Biochemist: Which surface does this nanobody cover? The target is a peptidylprolyl isomerase from Hexamita inflata, and both chains are numbered sequentially, without antibody numbering.

Target: MNIEKKILRPGDGQHFPLRGQTITIHYTGAFTNKTVFDSSRHRNQVYRFRLGLDQTIKAFDIFYQMSLREHVVIKVPWQLAYGELGLPNVVPPKTDVMFDLELLKID

Starting nanobody: QVQLVESGGGLVQAGGSLRLSCAASGFPSSNLDFYWYRQAPGKEREWVAAISLRSGITRYADSVKGRFTISRDNAKNTVYLQMNSLKPEDTAVYYCNVKERLSVVGIRRYWGQGTQVTVSA

The predicted pose of the binder on its target:
Amino acid sequence: MNIEKKILRPGDGQHFPLRGQTITIHYTGAFTNKTVFDSSRHRNQVYRFRLGLDQTIKAFDIFYQMSLREHVVIKVPWQLAYGELGLPNVVPPKTDVMFDLELLKID
Amino acid sequence: QVQLVESGGGLVQAGGSLRLSCAASGFPSSNLDFYWYRQAPGKEREWVAAISLRSGITRYADSVKGRFTISRDNAKNTVYLQMNSLKPEDTAVYYCNVKERLSVVGIRRYWGQGTQVTVSA
């Protein structure tokens, strides 16, 4: 079960986040037809979480493979996103999604 | 303090029934998705059934459809798995897993300690 990653802008290639570190990101989630269902950019508010501590959908573990300032688009199998139940009124069950991700800061 | 309390496991003859419970306490909200997983000796953990407490949507693995029913009691934050027509291949440790939804991307996950179900031939 693999996430497909396409780099839009490479990062610094040197600073990668570790488990337990707080990272600051922007994300935009969309369906495979590119309809957006959620975006931190649209709210003009960065999103912060601790990597590897089950604080997000599983797909965000991809940040282990991203260096500071990296900007990517990922295609995510539903098992790593919203799963068997989906997210009511937002993402249907068993629905693959895409995320535009940018790693802004590592604390 | 968050707790998941599983109960209802035991030994039963093939064709029999058991009812598992997973009681969740200490959660600040009822925006919870409940999952049952099972793991037989020497096998990978596999998903069995799921229910959203908020929407009531249920889903089942193909191997248990028609025999197992997941249900909820939202007043008690408790989920049940009614297991009928049990087969020896249903023998496993059954785990309750709860996903607490915090935002569109934010969650917390909790695992129970598991309850043994043994189905004798």

Structural biologist: CDR3 reaches into a pocket lined by target Y27, Y47, F60 and F99, and runs along the target's 54–57 loop. CDR1 and CDR2 meet the loop carrying target E84, L85 and P88. Every structure and outcome here is computed, and no binding has been measured.

Biochemist: The first step pairs A50->I, against target L85, with V105->L, in that aromatic pocket. Is this variant predicted to bind less well than the start?

Structural biologist: Yes, less well. I50 still touches L85 and L105 stays in the pocket, but its backbone hydrogen bond shifts from target I57 to T56. The longer side chain may displace the loop, though either mutation could be responsible.

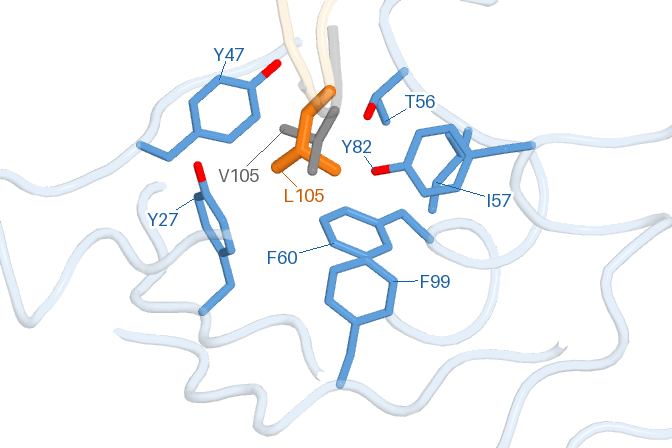
V105->L near target Y27, Y47, F60 and F99, with the old side chain gray, the new one orange and target residues blue. Here and below, any dashes link polar atoms that lie close in one sampled model; the description keeps to bonds found in a majority of the models.

Biochemist: R54->L changes a CDR2 residue with no steady target contact. Is predicted binding gained or reduced?

Structural biologist: Gained, so this becomes the running best. Leucine makes no steady contact either, leaving the gain unexplained.

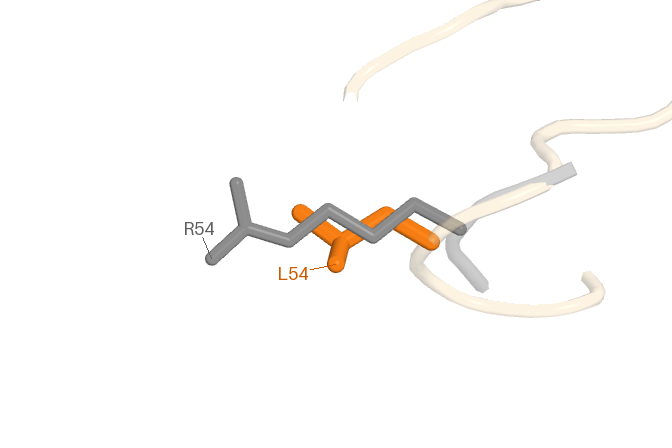
R54->L, with no target residue close enough to draw.

Biochemist: Binder I51, also in CDR2, only grazes target L85. If we make I51->D, do we lose predicted affinity?

Structural biologist: Yes, it falls, although D51 still grazes L85 and binder S52 now rests against it. This position usually faces a nanobody's core, where a charge could unsettle CDR2.

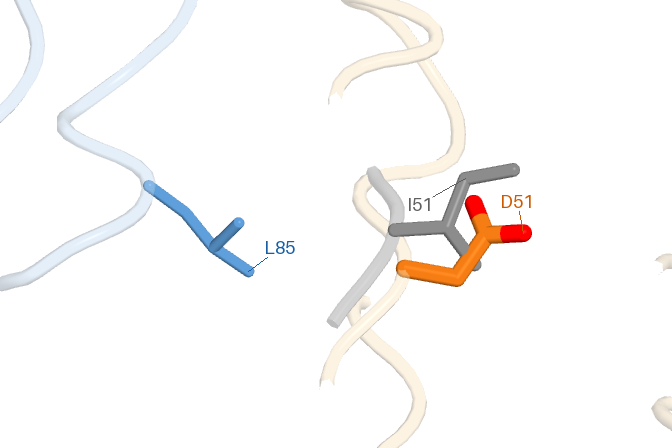
I51->D beside target L85.

Biochemist: In CDR3, I107 lies against target Q55 and T56, with a backbone hydrogen bond to Q55. Does I107->M give better predicted affinity than the running best?

Structural biologist: No, about equal. Methionine keeps the bond and the T56 contact, suggesting that the backbone pairing matters more than the exact side chain.

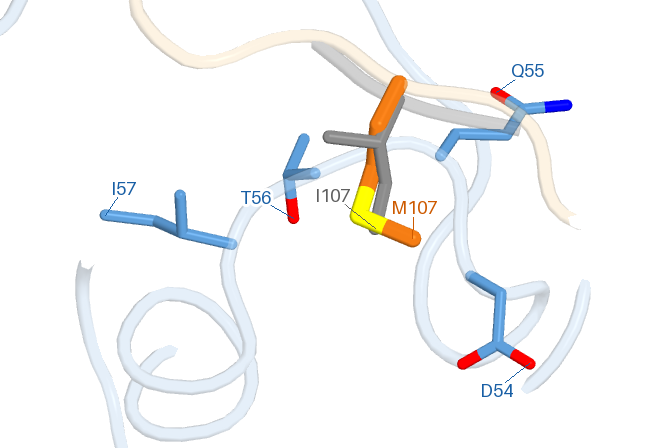
I107->M along target D54, Q55, T56 and I57.

Biochemist: Y35->I replaces a CDR1 residue that just brushes target L85. Is it expected to bind less well?

Structural biologist: No, just as well. Isoleucine has no steady contact, so the ring probably contributed little.

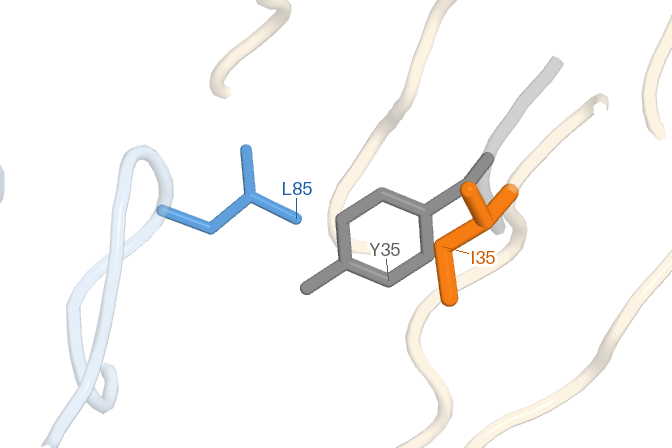
Y35->I near target L85.

Biochemist: Next come R101->L and V104->F in CDR3. R101 hydrogen-bonds to the target's G86 backbone and touches L87; V104 contacts target F37, D38 and L87. Is modelled binding gained or reduced?

Structural biologist: Neither; it's unchanged. L101 gives up the bond and meets target P88, which binder S55 leaves. F104 trades F37 for V90 and retains the backbone bond to target Y82. Gains and losses may cancel.

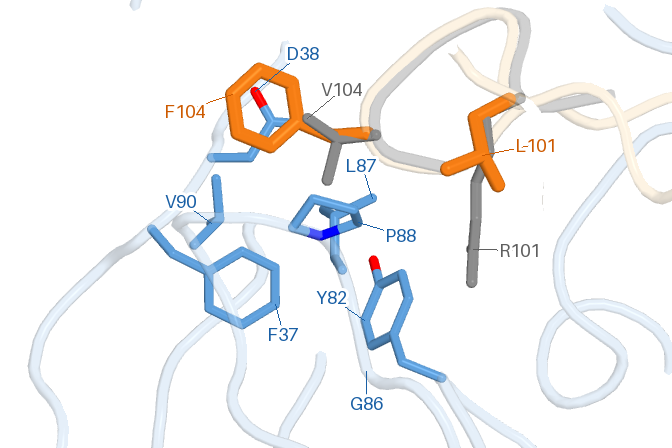
V104->F and R101->L among target F37, D38, Y82, G86, L87 and P88.

Biochemist: Binder I57 rests on target L85, and I107 on target Q55 and T56. With I57->M and I107->L, do we lose predicted affinity?

Structural biologist: No, it is kept. M57 also reaches target P93, and L107 preserves the backbone pairing. Both sites seem to accept similar hydrophobic residues.

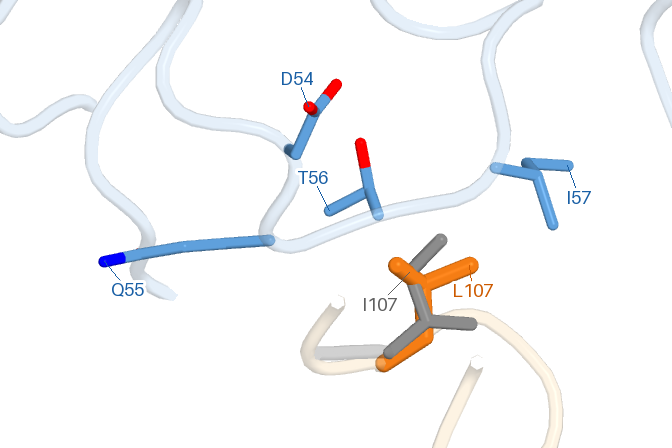
I107->L beside target D54, Q55, T56 and I57.

Biochemist: G106 lightly touches target Y47, Q55 and T56, next to I107 on the same loop. Do G106->R and I107->W improve computed affinity?

Structural biologist: No, it's about equal. R106 lies on Y47 and bonds to the target's R48 backbone, while W107 hydrogen-bonds to target D54. But binder V105 loses target F99 and moves its backbone bond from target I57 to T56, perhaps offsetting those additions.

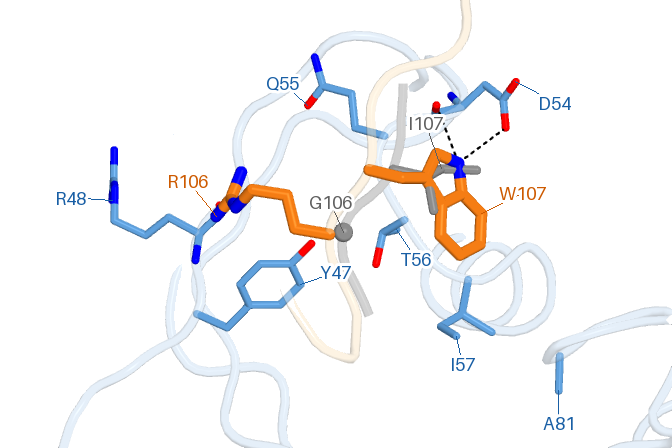
I107->W and G106->R near target Y47, R48, D54, Q55 and T56.

Biochemist: R59 in CDR2 touches target E84, and V104 sits against target F37, D38 and L87. Is the R59->T, V104->T variant predicted to bind less well than the running best?

Structural biologist: No, it binds better in the model, and both mutations are carried forward. T59 still touches E84. T104 keeps valine's shape and contacts while adding a hydrogen bond to D38. A hydroxyl plausibly suits that carboxylate, but the mutations share the credit.

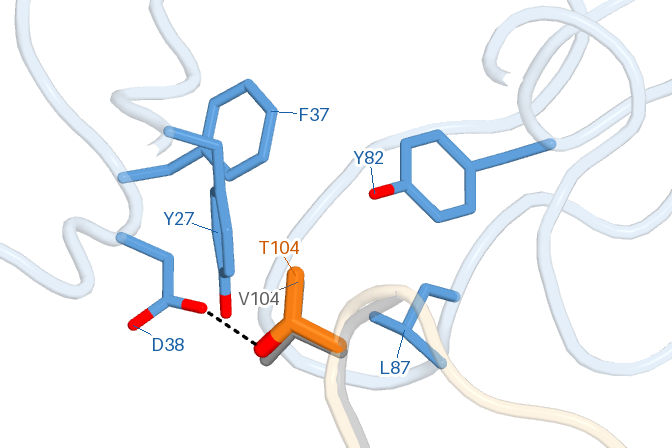
V104->T among target Y27, F37, D38, Y82 and L87.

Biochemist: R101 still contacts target G86 and L87, and I107 lies along target D54, Q55 and T56. Is predicted binding gained or reduced with R101->W and I107->F?

Structural biologist: Gained, making this pair part of the running best. W101 gives up the G86 bond but spans target I57, Y82 and L87, and F107 keeps isoleucine's contacts. Binder T104 leaves target F37 and gains a hydrogen bond to Y27. Covering a hydrophobic patch with tryptophan is a likely benefit, though neither mutation is isolated.

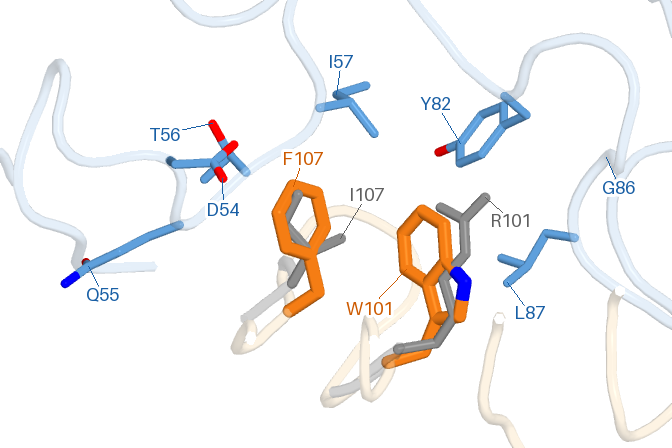
I107->F and R101->W beside target D54, Q55, T56, I57, Y82 and L87.

Biochemist: Binder S52 skims target L85 and P88, and S103 skims target Y47. If we make S52->H and S103->R, does expected affinity drop?

Structural biologist: Yes, it falls. H52 rests on P88, which binder L54 had come to touch and now leaves. R103 presses against target R43, and T104 loses its Y27 bond. Repulsion between the arginines is a plausible cause.

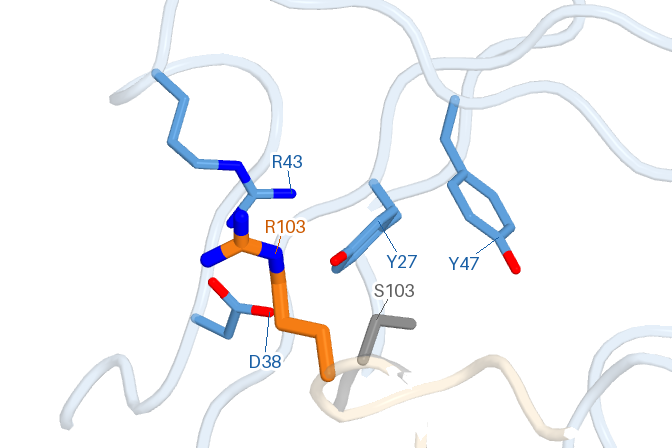
S103->R near target Y27, D38, R43 and Y47.

Biochemist: N31 in CDR1 grazes target L87 and P88, while binder I57 covers target L85 and P93. Do N31->Y and I57->L give better predicted affinity?

Structural biologist: No, about equal. Y31 settles on L87 and P88 and bonds to the P88 backbone; L57 keeps the same partners. Extra contacts at this rim may be worth little.

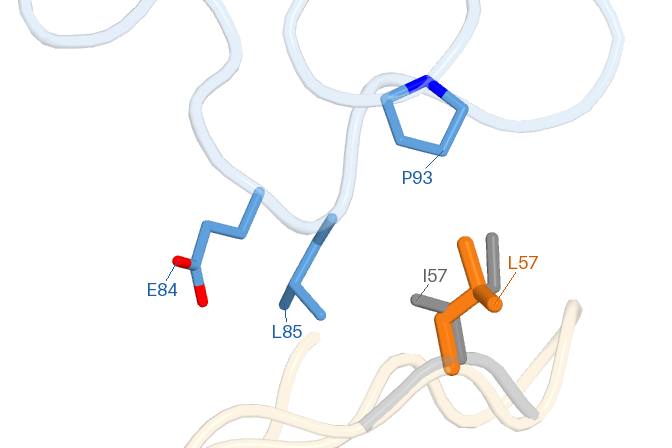
I57->L against target E84, L85 and P93.

Biochemist: Now S103->G removes the side chain skimming target Y47, and T104->V removes the hydroxyl bonded to target Y27 and D38. Is the variant modelled to bind less well?

Structural biologist: No, just as well. G103 brushes target L87, and V104 loses both side-chain bonds but picks up target F37 and V90. Packing may compensate, so the hydroxyl doesn't appear essential.

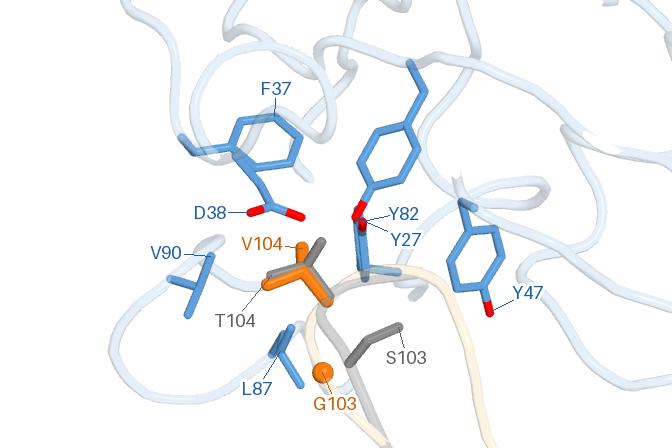
T104->V and S103->G near target Y27, F37, D38, Y47 and V90.

Biochemist: T104->L alters that same hydrogen-bonding residue, and V105->S the valine in the aromatic pocket. Is predicted binding gained or reduced?

Structural biologist: Greatly reduced. L104 touches target V90 but cannot make threonine's side-chain bonds. S105 keeps its backbone bond, yet of the four pocket rings it touches only F60. A small polar residue probably leaves this hydrophobic pocket underfilled, although leucine may add to the loss.

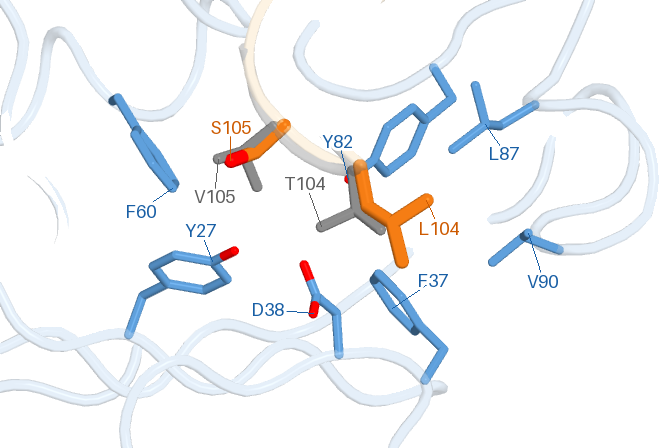
V105->S and T104->L among target Y27, D38, F60, Y82 and V90.

Biochemist: Back in CDR2, I51 grazes target L85 and S55 rests on target P88. With I51->Y and S55->D, do we lose computed affinity?

Structural biologist: Yes, it falls. Both keep their contacts, and binder W47 and A50 even gain some, so the interface offers no clear explanation. Tyrosine may fit poorly inside the nanobody, or aspartate may be costly beside a nonpolar proline.

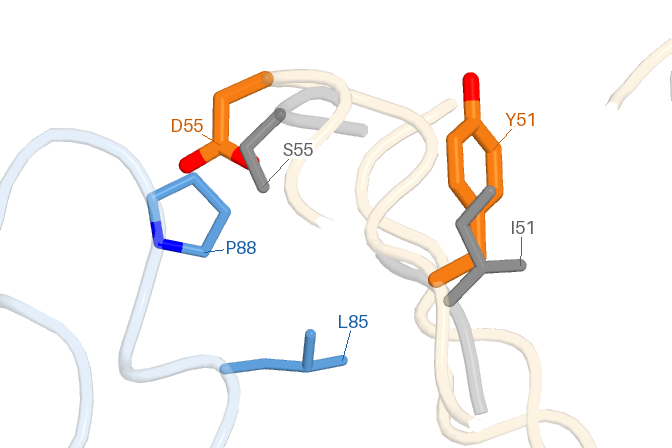
S55->D and I51->Y near target L85 and P88.

Biochemist: By now T59 hydrogen-bonds to target E84 and touches L85, while T104 bonds to target Y27 and D38. Does T59->N with T104->L give better predicted affinity?

Structural biologist: No, poorer. N59 touches E84 without the bond and leaves L85; L104 again exchanges its side-chain bonds for V90. Losing polar contacts at both sites may be the cost. Bulk at 104 alone is a doubtful explanation, since phenylalanine was tolerated in an earlier pair.

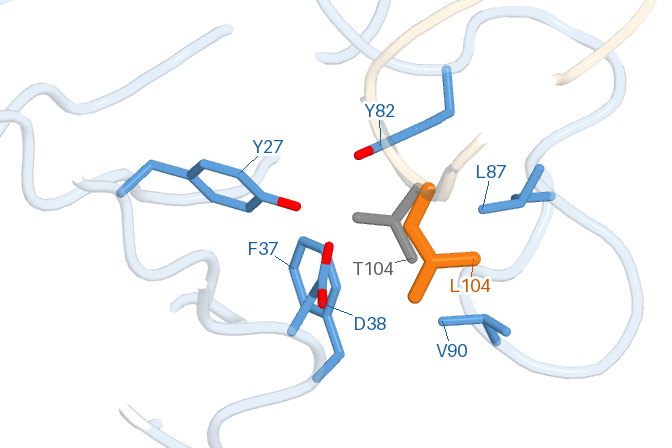
T104->L among target Y27, F37, D38, Y82, L87 and V90.

Biochemist: S103->L enlarges the serine skimming target Y47. Is it predicted to bind less well than the running best?

Structural biologist: No, just as well. L103 brushes target Y27, R43 and L87, and binder T104 loses its Y27 bond without evident cost. That fits charge, more than size, being arginine's difficulty here.

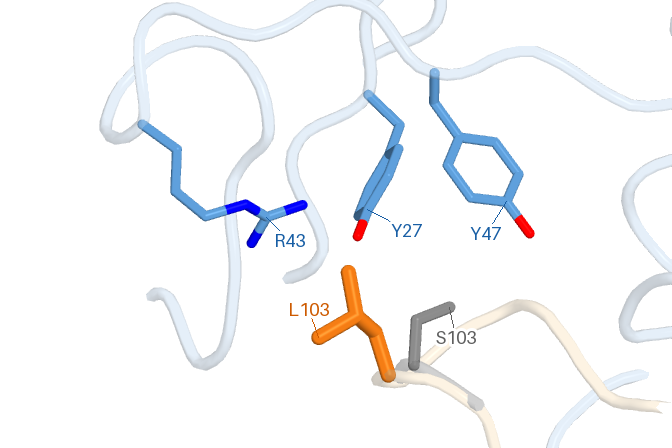
S103->L near target Y27, R43 and Y47.

Biochemist: Which design comes out best overall?

Structural biologist: The one carrying R54->L, R59->T, R101->W, V104->T and I107->F. It is predicted to bind far better than the start, with a confidently modelled interface.

Final nanobody: QVQLVESGGGLVQAGGSLRLSCAASGFPSSNLDFYWYRQAPGKEREWVAAISLLSGITTYADSVKGRFTISRDNAKNTVYLQMNSLKPEDTAVYYCNVKEWLSTVGFRRYWGQGTQVTVSA

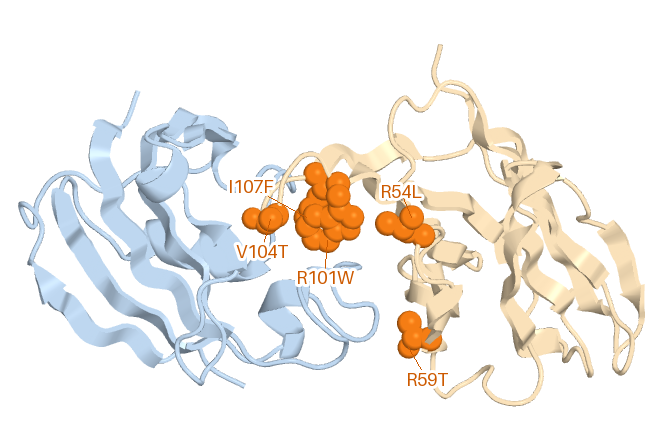
The final complex, with the target pale blue, the binder pale orange and the changed side chains as orange spheres.

Biochemist: So what does this target want from a binder?

Structural biologist: The predictions favor a CDR3 anchored by valine at 105 in the aromatic pocket, with backbone bonds from binder 104, 105 and 107 to target Y82, I57 and Q55. They favor threonine or valine at 104 and tryptophan at 101, paired with phenylalanine at 107, a position that accepts several hydrophobic residues. Binder R109 keeps a salt bridge to target D54. In CDR2, they favor leucine at 54, a hydrophobic residue at 57 over target L85, and threonine at 59 beside target E84.

They argue against replacing binder I51, especially with aspartate. With less certainty, because these changes came in pairs, they also disfavor serine or leucine at 105, leucine at 104, and a positive charge at 103 facing target R43.